Researcher: A lysine sits in a loop beside hydrophobic strands on our target, phosphoribosyl-AMP cyclohydrolase from Bacillus cereus.

The target sequence is: MKPNFSKGLLPAVVIEEGTKEVLMLAYMNEEAYEKTLETKRTWFYSRSRRSLWNKGETSGNVQHVQSLYLDCDQDAIVVVVKQVGPACHTGEKTCFHYKII

The starting minibinder, 83 residues long, is: GKEELIKILKEKFKELVKEVKNPEDLEVIALVKYEDNYYAVFRLDGKKGKDPSKYADLYLYGNIKVDENGNIIEVYIGYSPKQ

Modeller: That is target Lys20, which forms a salt bridge with binder Glu35. All structures and outcomes here are computed, with no experimental check. Each binder mutant is built on, and compared with, the best design so far, the baseline.

Researcher: Binder Tyr39, in strand 2, rests against target Ile15 and Val22 and hydrogen-bonds to the Lys20 backbone. Is Tyr39Glu expected to increase affinity?

Modeller: No; a large decrease is expected, and no reliable binding pose emerges. A carboxylate probably suits those hydrophobic neighbours poorly.

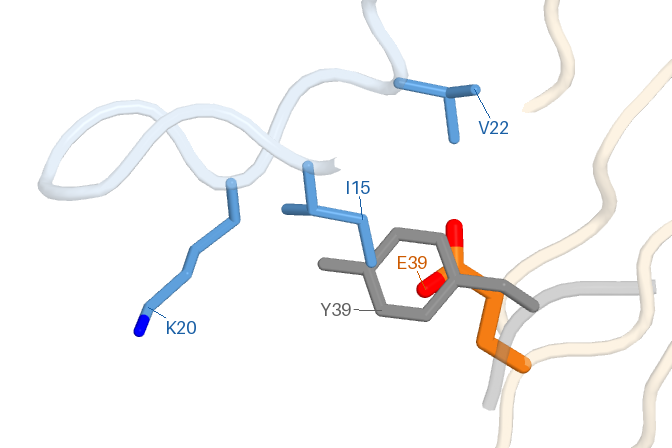
Tyr39Glu, with the old side chain gray, the new one orange, and target Ile15, Lys20 and Val22 blue. In every panel, a dashed line is a polar contact in that particular model; the discussion ignores those that don't recur across predictions.

Researcher: Binder Val32, in strand 1, contacts target Val78, while binder Glu74, in strand 4, grazes target Lys99 and Ile101. Is binding impaired by Val32Asn+Glu74Met?

Modeller: Yes, severely, in the prediction, and the binder's placement becomes uncertain. Losing valine's hydrophobic contact could explain it, but neither mutation is isolated.

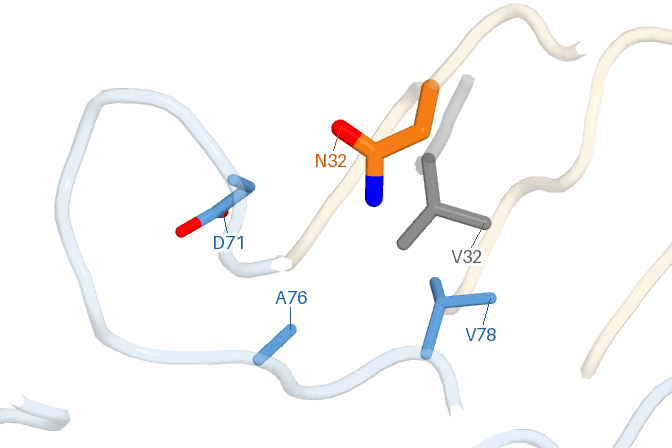
Val32Asn with target Asp71, Ala76 and Val78.

Researcher: Binder Tyr34, in strand 1, meets target Ile15, Lys20, Tyr69 and Val80. Would binding be better or worse after Tyr34Ile?

Modeller: Much worse, the prediction suggests, with no dependable pose. Isoleucine probably cannot span the patch that the ring covers.

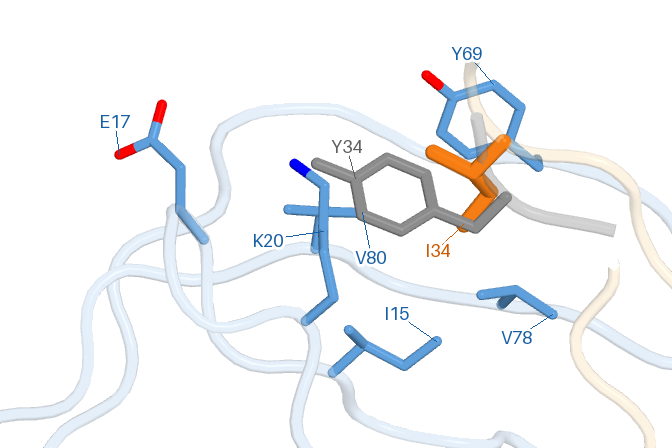
Tyr34Ile with target Ile15, Lys20, Tyr69 and Val80.

Researcher: Binder Leu16, in the helix, touches target Ile101. Is Leu16Ile expected to raise affinity?

Modeller: No; a decrease is expected. Isoleucine contacts target Ile100 instead, so side-chain shape seems to matter here.

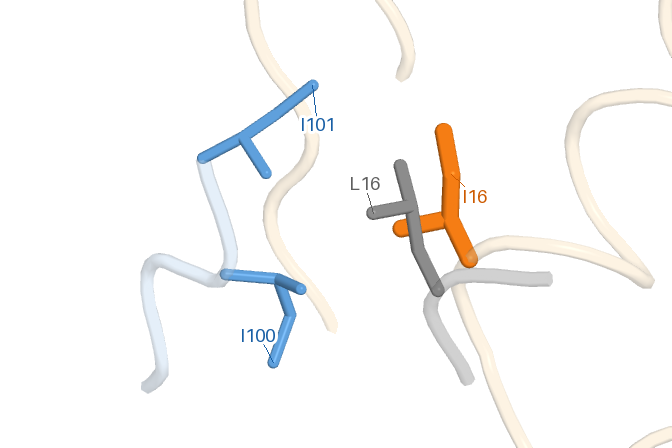
Leu16Ile with target Ile100 and Ile101.

Researcher: Binder Lys65, in strand 3, brushes target Thr19 and Lys20. Does Lys65Tyr impair binding?

Modeller: Yes, predicted binding falls sharply. Tyrosine only skims target Lys20, and binder Glu35 stops packing against that residue. The ring may fit this loop less well than a flexible, charged chain.

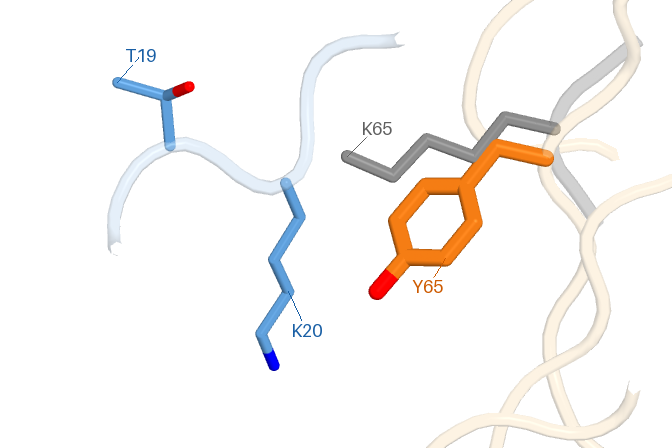
Lys65Tyr with target Thr19 and Lys20.

Researcher: Binder Tyr76, in strand 4, lies against target Phe96 and Lys99. Better or worse after Tyr76Pro?

Modeller: Far worse, as modelled. Proline holds no stable contact and the binder shifts, its Ile29 leaving target Leu25 and its Asn63 leaving target Val22 and Phe96. Besides removing the aromatic ring, proline probably distorts a strand that pairs with the target's backbone.

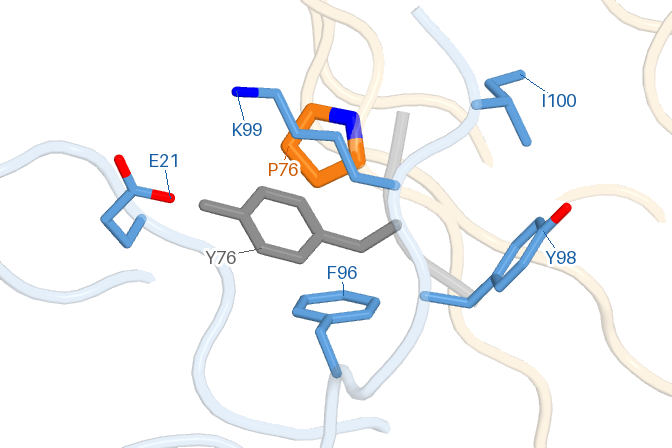
Tyr76Pro with target Phe96, Tyr98, Lys99 and Ile100.

Researcher: Binder Ile29, in strand 1, touches target Pro11 and Leu25. Should Ile29Phe increase affinity?

Modeller: Yes, an increase is expected, and this becomes the baseline. Phenylalanine keeps both contacts and reaches target Tyr27, probably covering the hydrophobic patch more fully. Binder Val41 also meets target Leu25, and binder Ile77 adds a backbone hydrogen bond with target His97.

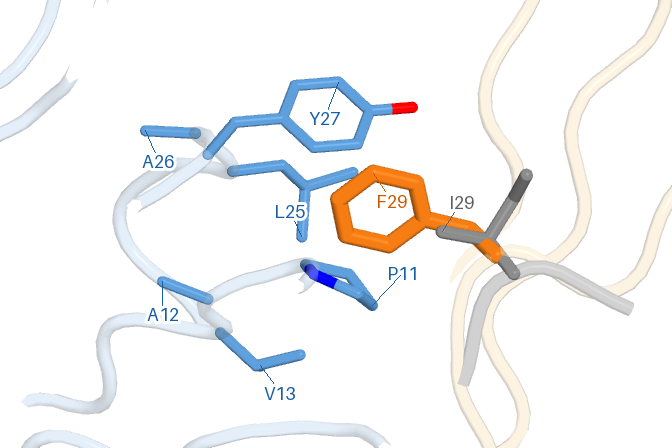
Ile29Phe with target Pro11, Leu25 and Tyr27.

Researcher: Binder Glu74 grazes target Lys99 and Ile101. Along the same strand, Ile77 pairs with the backbone of target His97 and Tyr98 and packs against Tyr98 and Ile100. Is binding impaired by Glu74Ser+Ile77Val?

Modeller: Not at all; it's predicted to be enhanced, and both mutations are kept. Valine retains isoleucine's contacts, while serine just brushes target Ile101. Binder Val32 and Ile72 now meet target Val13 and Ile101, respectively. That added packing may help, but neither mutation can be credited alone.

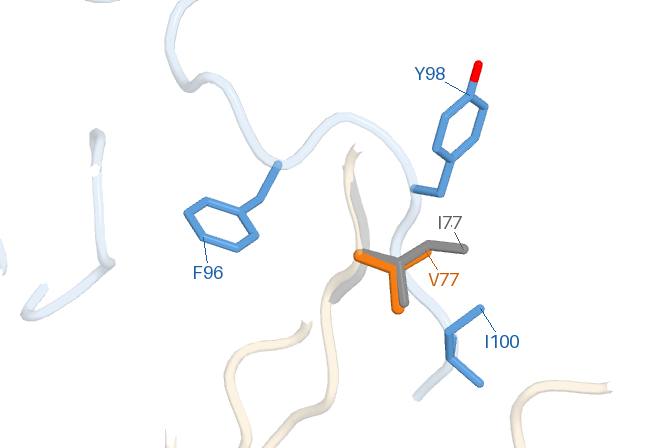
Ile77Val with target Phe96, Tyr98 and Ile100.

Researcher: Would Tyr76Phe, at the ring touching target Phe96 and Lys99, bind better or worse?

Modeller: Neither; predicted binding is similar, so tyrosine stays. Both contacts persist, suggesting that the hydroxyl is dispensable.

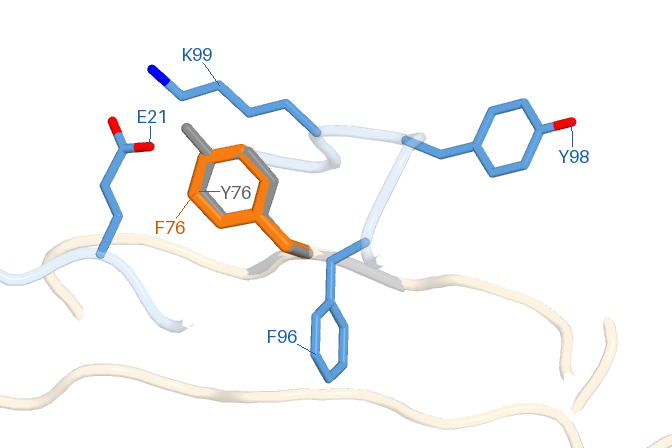
Tyr76Phe with target Phe96 and Lys99.

Researcher: Binder Gln83, at the chain's end, scarcely reaches target Ser48. Is Gln83Leu expected to increase affinity?

Modeller: No; no real change is expected, and the baseline stands. Leucine contacts target Leu25 and Tyr27, and its backbone hydrogen-bonds to target Arg47. Why these gains bring no benefit is unclear.

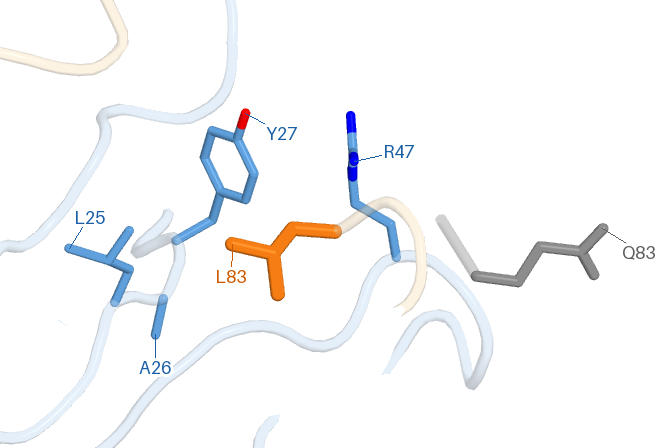
Gln83Leu, with the old binder laid onto the new pose, beside target Leu25, Tyr27 and Arg47.

Researcher: Binder Val75, in strand 4, holds target Ile100 and Ile101 through backbone hydrogen bonds and packing. Does Val75Ile impair binding?

Modeller: No, it's predicted to be preserved, as are the contacts. Both branched side chains presumably suit strand pairing. Valine stays.

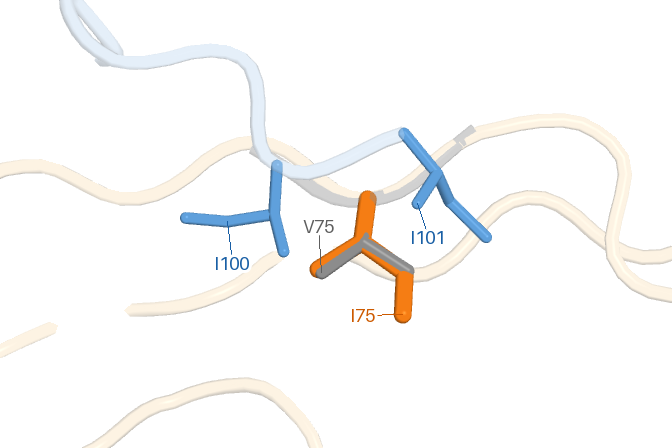
Val75Ile with target Ile100 and Ile101.

Researcher: Binder Tyr39 touches target Ile15, Val22 and the Lys20 backbone. Better or worse after Tyr39Leu?

Modeller: Much worse, by prediction. Leucine keeps only target Val22, and contacts rearrange around binder Val32. Hydrophobicity apparently cannot replace tyrosine's reach and hydrogen bond.

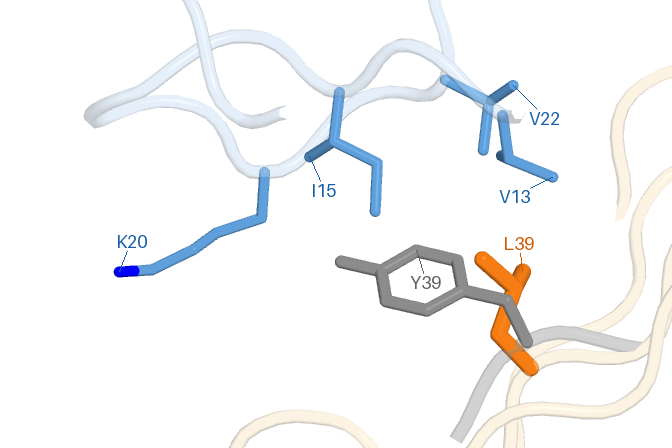
Tyr39Leu with target Val13, Ile15, Lys20 and Val22.

Researcher: Binder Lys65 now hydrogen-bonds to the target's Lys20 backbone and forms a salt bridge with its Glu21. Should Lys65Asp raise affinity?

Modeller: No; a decrease is expected. Aspartate loses both interactions. Together with the tyrosine mutant, this suggests that the loop prefers a long, positive side chain.

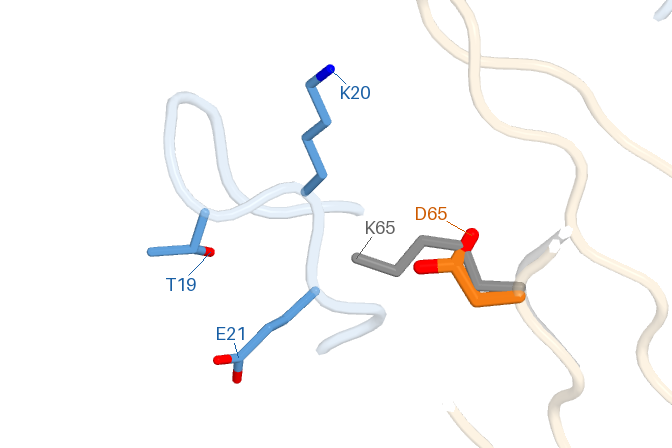
Lys65Asp with target Thr19, Lys20 and Glu21.

Researcher: Binder Ser74 only brushes target Ile101. Is binding impaired by Ser74Tyr?

Modeller: Yes, heavily, as computed. Tyrosine packs against target Glu21 and hydrogen-bonds to the Val22 backbone, but binder Val32 loses target Val13 and binder Tyr34 loses target Lys20. Accommodating the ring may disturb packing elsewhere.

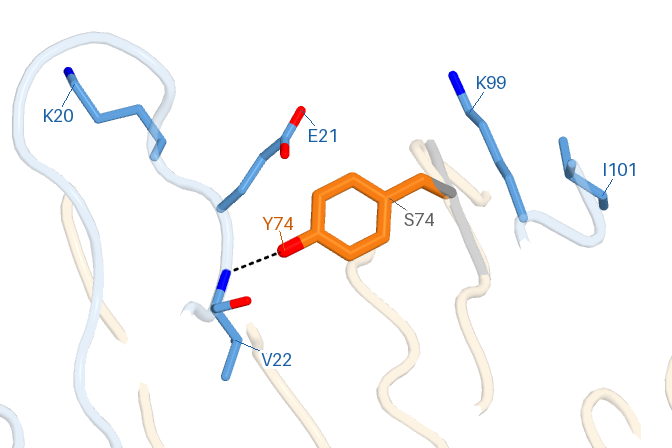
Ser74Tyr with target Glu21, Val22 and Ile101.

Researcher: Binder Lys2, in the helix, has only marginal contact with target Asp73 in this baseline. Better or worse after Lys2Asn?

Modeller: Neither; similar binding is expected, so lysine stays. Asparagine hydrogen-bonds to target Asp73, but competition from water may make that bond worth little.

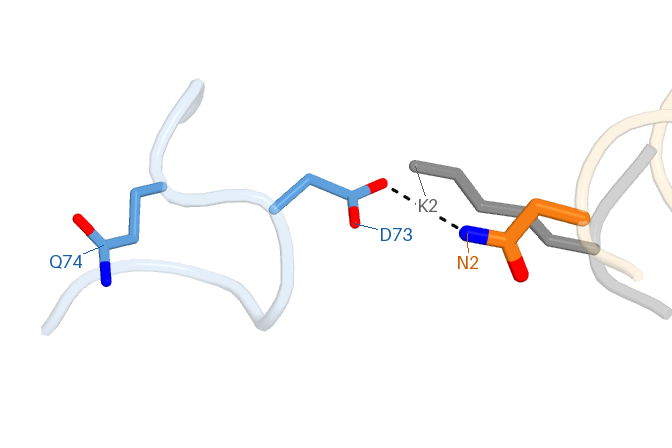
Lys2Asn with target Asp73 and Gln74.

Researcher: Binder Asn63, in strand 3, sits against target Val22 and Phe96. Is Asn63Tyr expected to increase affinity?

Modeller: Yes, an increase is expected, and it joins the baseline. Tyrosine keeps that packing and hydrogen-bonds to target Glu21 and the Val22 backbone. Binder Lys65 gains a hydrogen bond to the target's Thr19 backbone, and binder Ser74 one to target Glu21. A ring with a polar tip seems to suit this mixed surface.

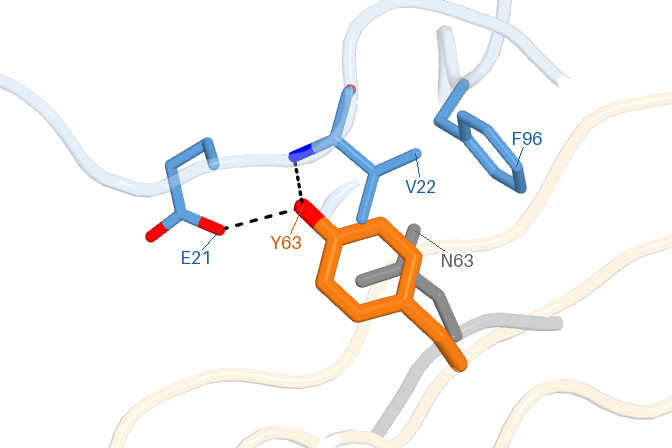
Asn63Tyr with target Glu21, Val22 and Phe96.

Researcher: Does Tyr63Ile, replacing that partner of target Glu21, Val22 and Phe96, impair binding?

Modeller: Yes, a large loss is predicted. Isoleucine retains the packing but neither hydrogen bond, and binder Lys65 loses its bond to target Thr19. Tyrosine's polar contacts therefore look important.

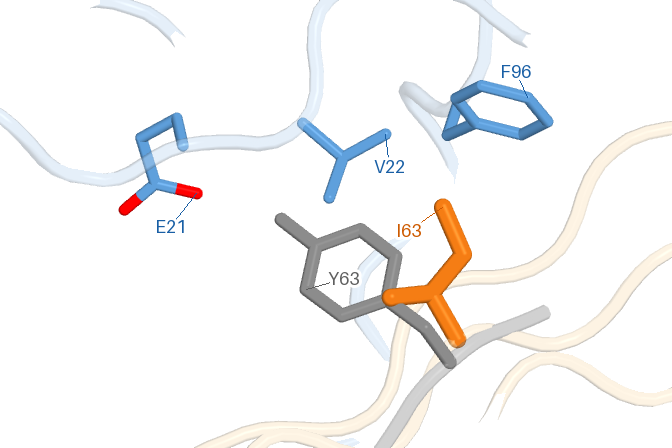
Tyr63Ile with target Glu21, Val22 and Phe96.

Researcher: Binder Ala30, in strand 1, lightly touches target Val13 and Ala76. Better or worse after Ala30Arg?

Modeller: Worse, as modelled, although arginine packs against target Pro11 and Ala76 and engages target Asp75 through a salt bridge and a hydrogen bond to its backbone. The contacts don't explain the loss.

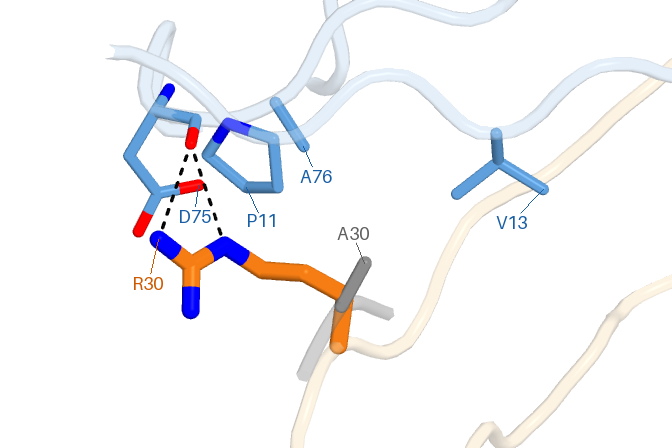
Ala30Arg with target Pro11, Val13, Asp75 and Ala76.

Researcher: Binder Tyr39 now packs against target Lys20 as well as Ile15 and Val22, keeping its hydrogen bond. On this baseline, should Tyr39Glu increase affinity?

Modeller: No; a large decrease is again expected, with no trustworthy pose. The gains elsewhere apparently cannot make up for trading this ring for a charge.

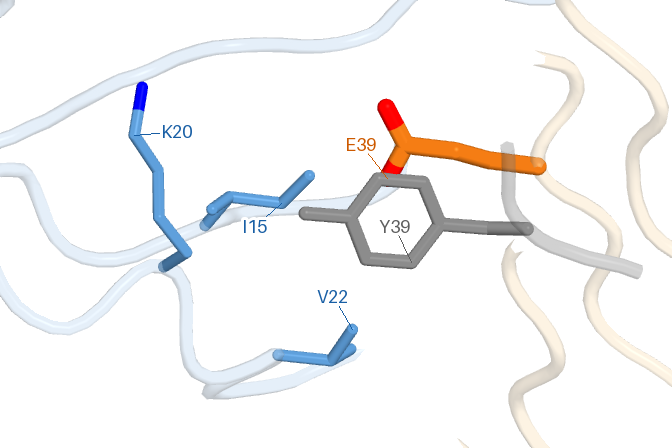
Tyr39Glu with target Ile15, Lys20 and Val22.

Researcher: Which design comes out best overall?

Modeller: The one carrying Ile29Phe+Asn63Tyr+Glu74Ser+Ile77Val, predicted to bind far better than the start.

Its sequence is: GKEELIKILKEKFKELVKEVKNPEDLEVFALVKYEDNYYAVFRLDGKKGKDPSKYADLYLYGYIKVDENGNIISVYVGYSPKQ

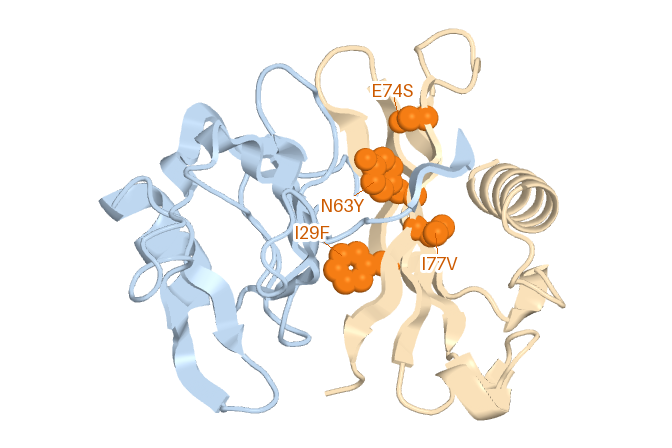
The whole final complex, with the target pale blue, the binder pale orange and side chains that differ from the start as orange spheres.

Researcher: What does this target want from a binder?

Modeller: The predictions favor aromatic rings over its hydrophobic patches: binder Phe29 on target Pro11, Leu25 and Tyr27, and binder Tyr34 on target Ile15, Tyr69 and Val80. At the target's Lys20 loop, they favor binder tyrosines 39 and 63, which both pack and hydrogen-bond, alongside a long, positive Lys65.

They also favor binder strand 4 pairing with the target's C-terminal strand, with valine or isoleucine at 75 and 77 and tyrosine or phenylalanine at 76, while binder Leu16 covers target Ile101.

In the binder, they argue against aliphatic replacements at 34, 39 and 63, acids at 39 and 65, tyrosine at 65 and 74, proline at 76, isoleucine at 16 and arginine at 30. Extra contacts alone do not ensure better predicted binding.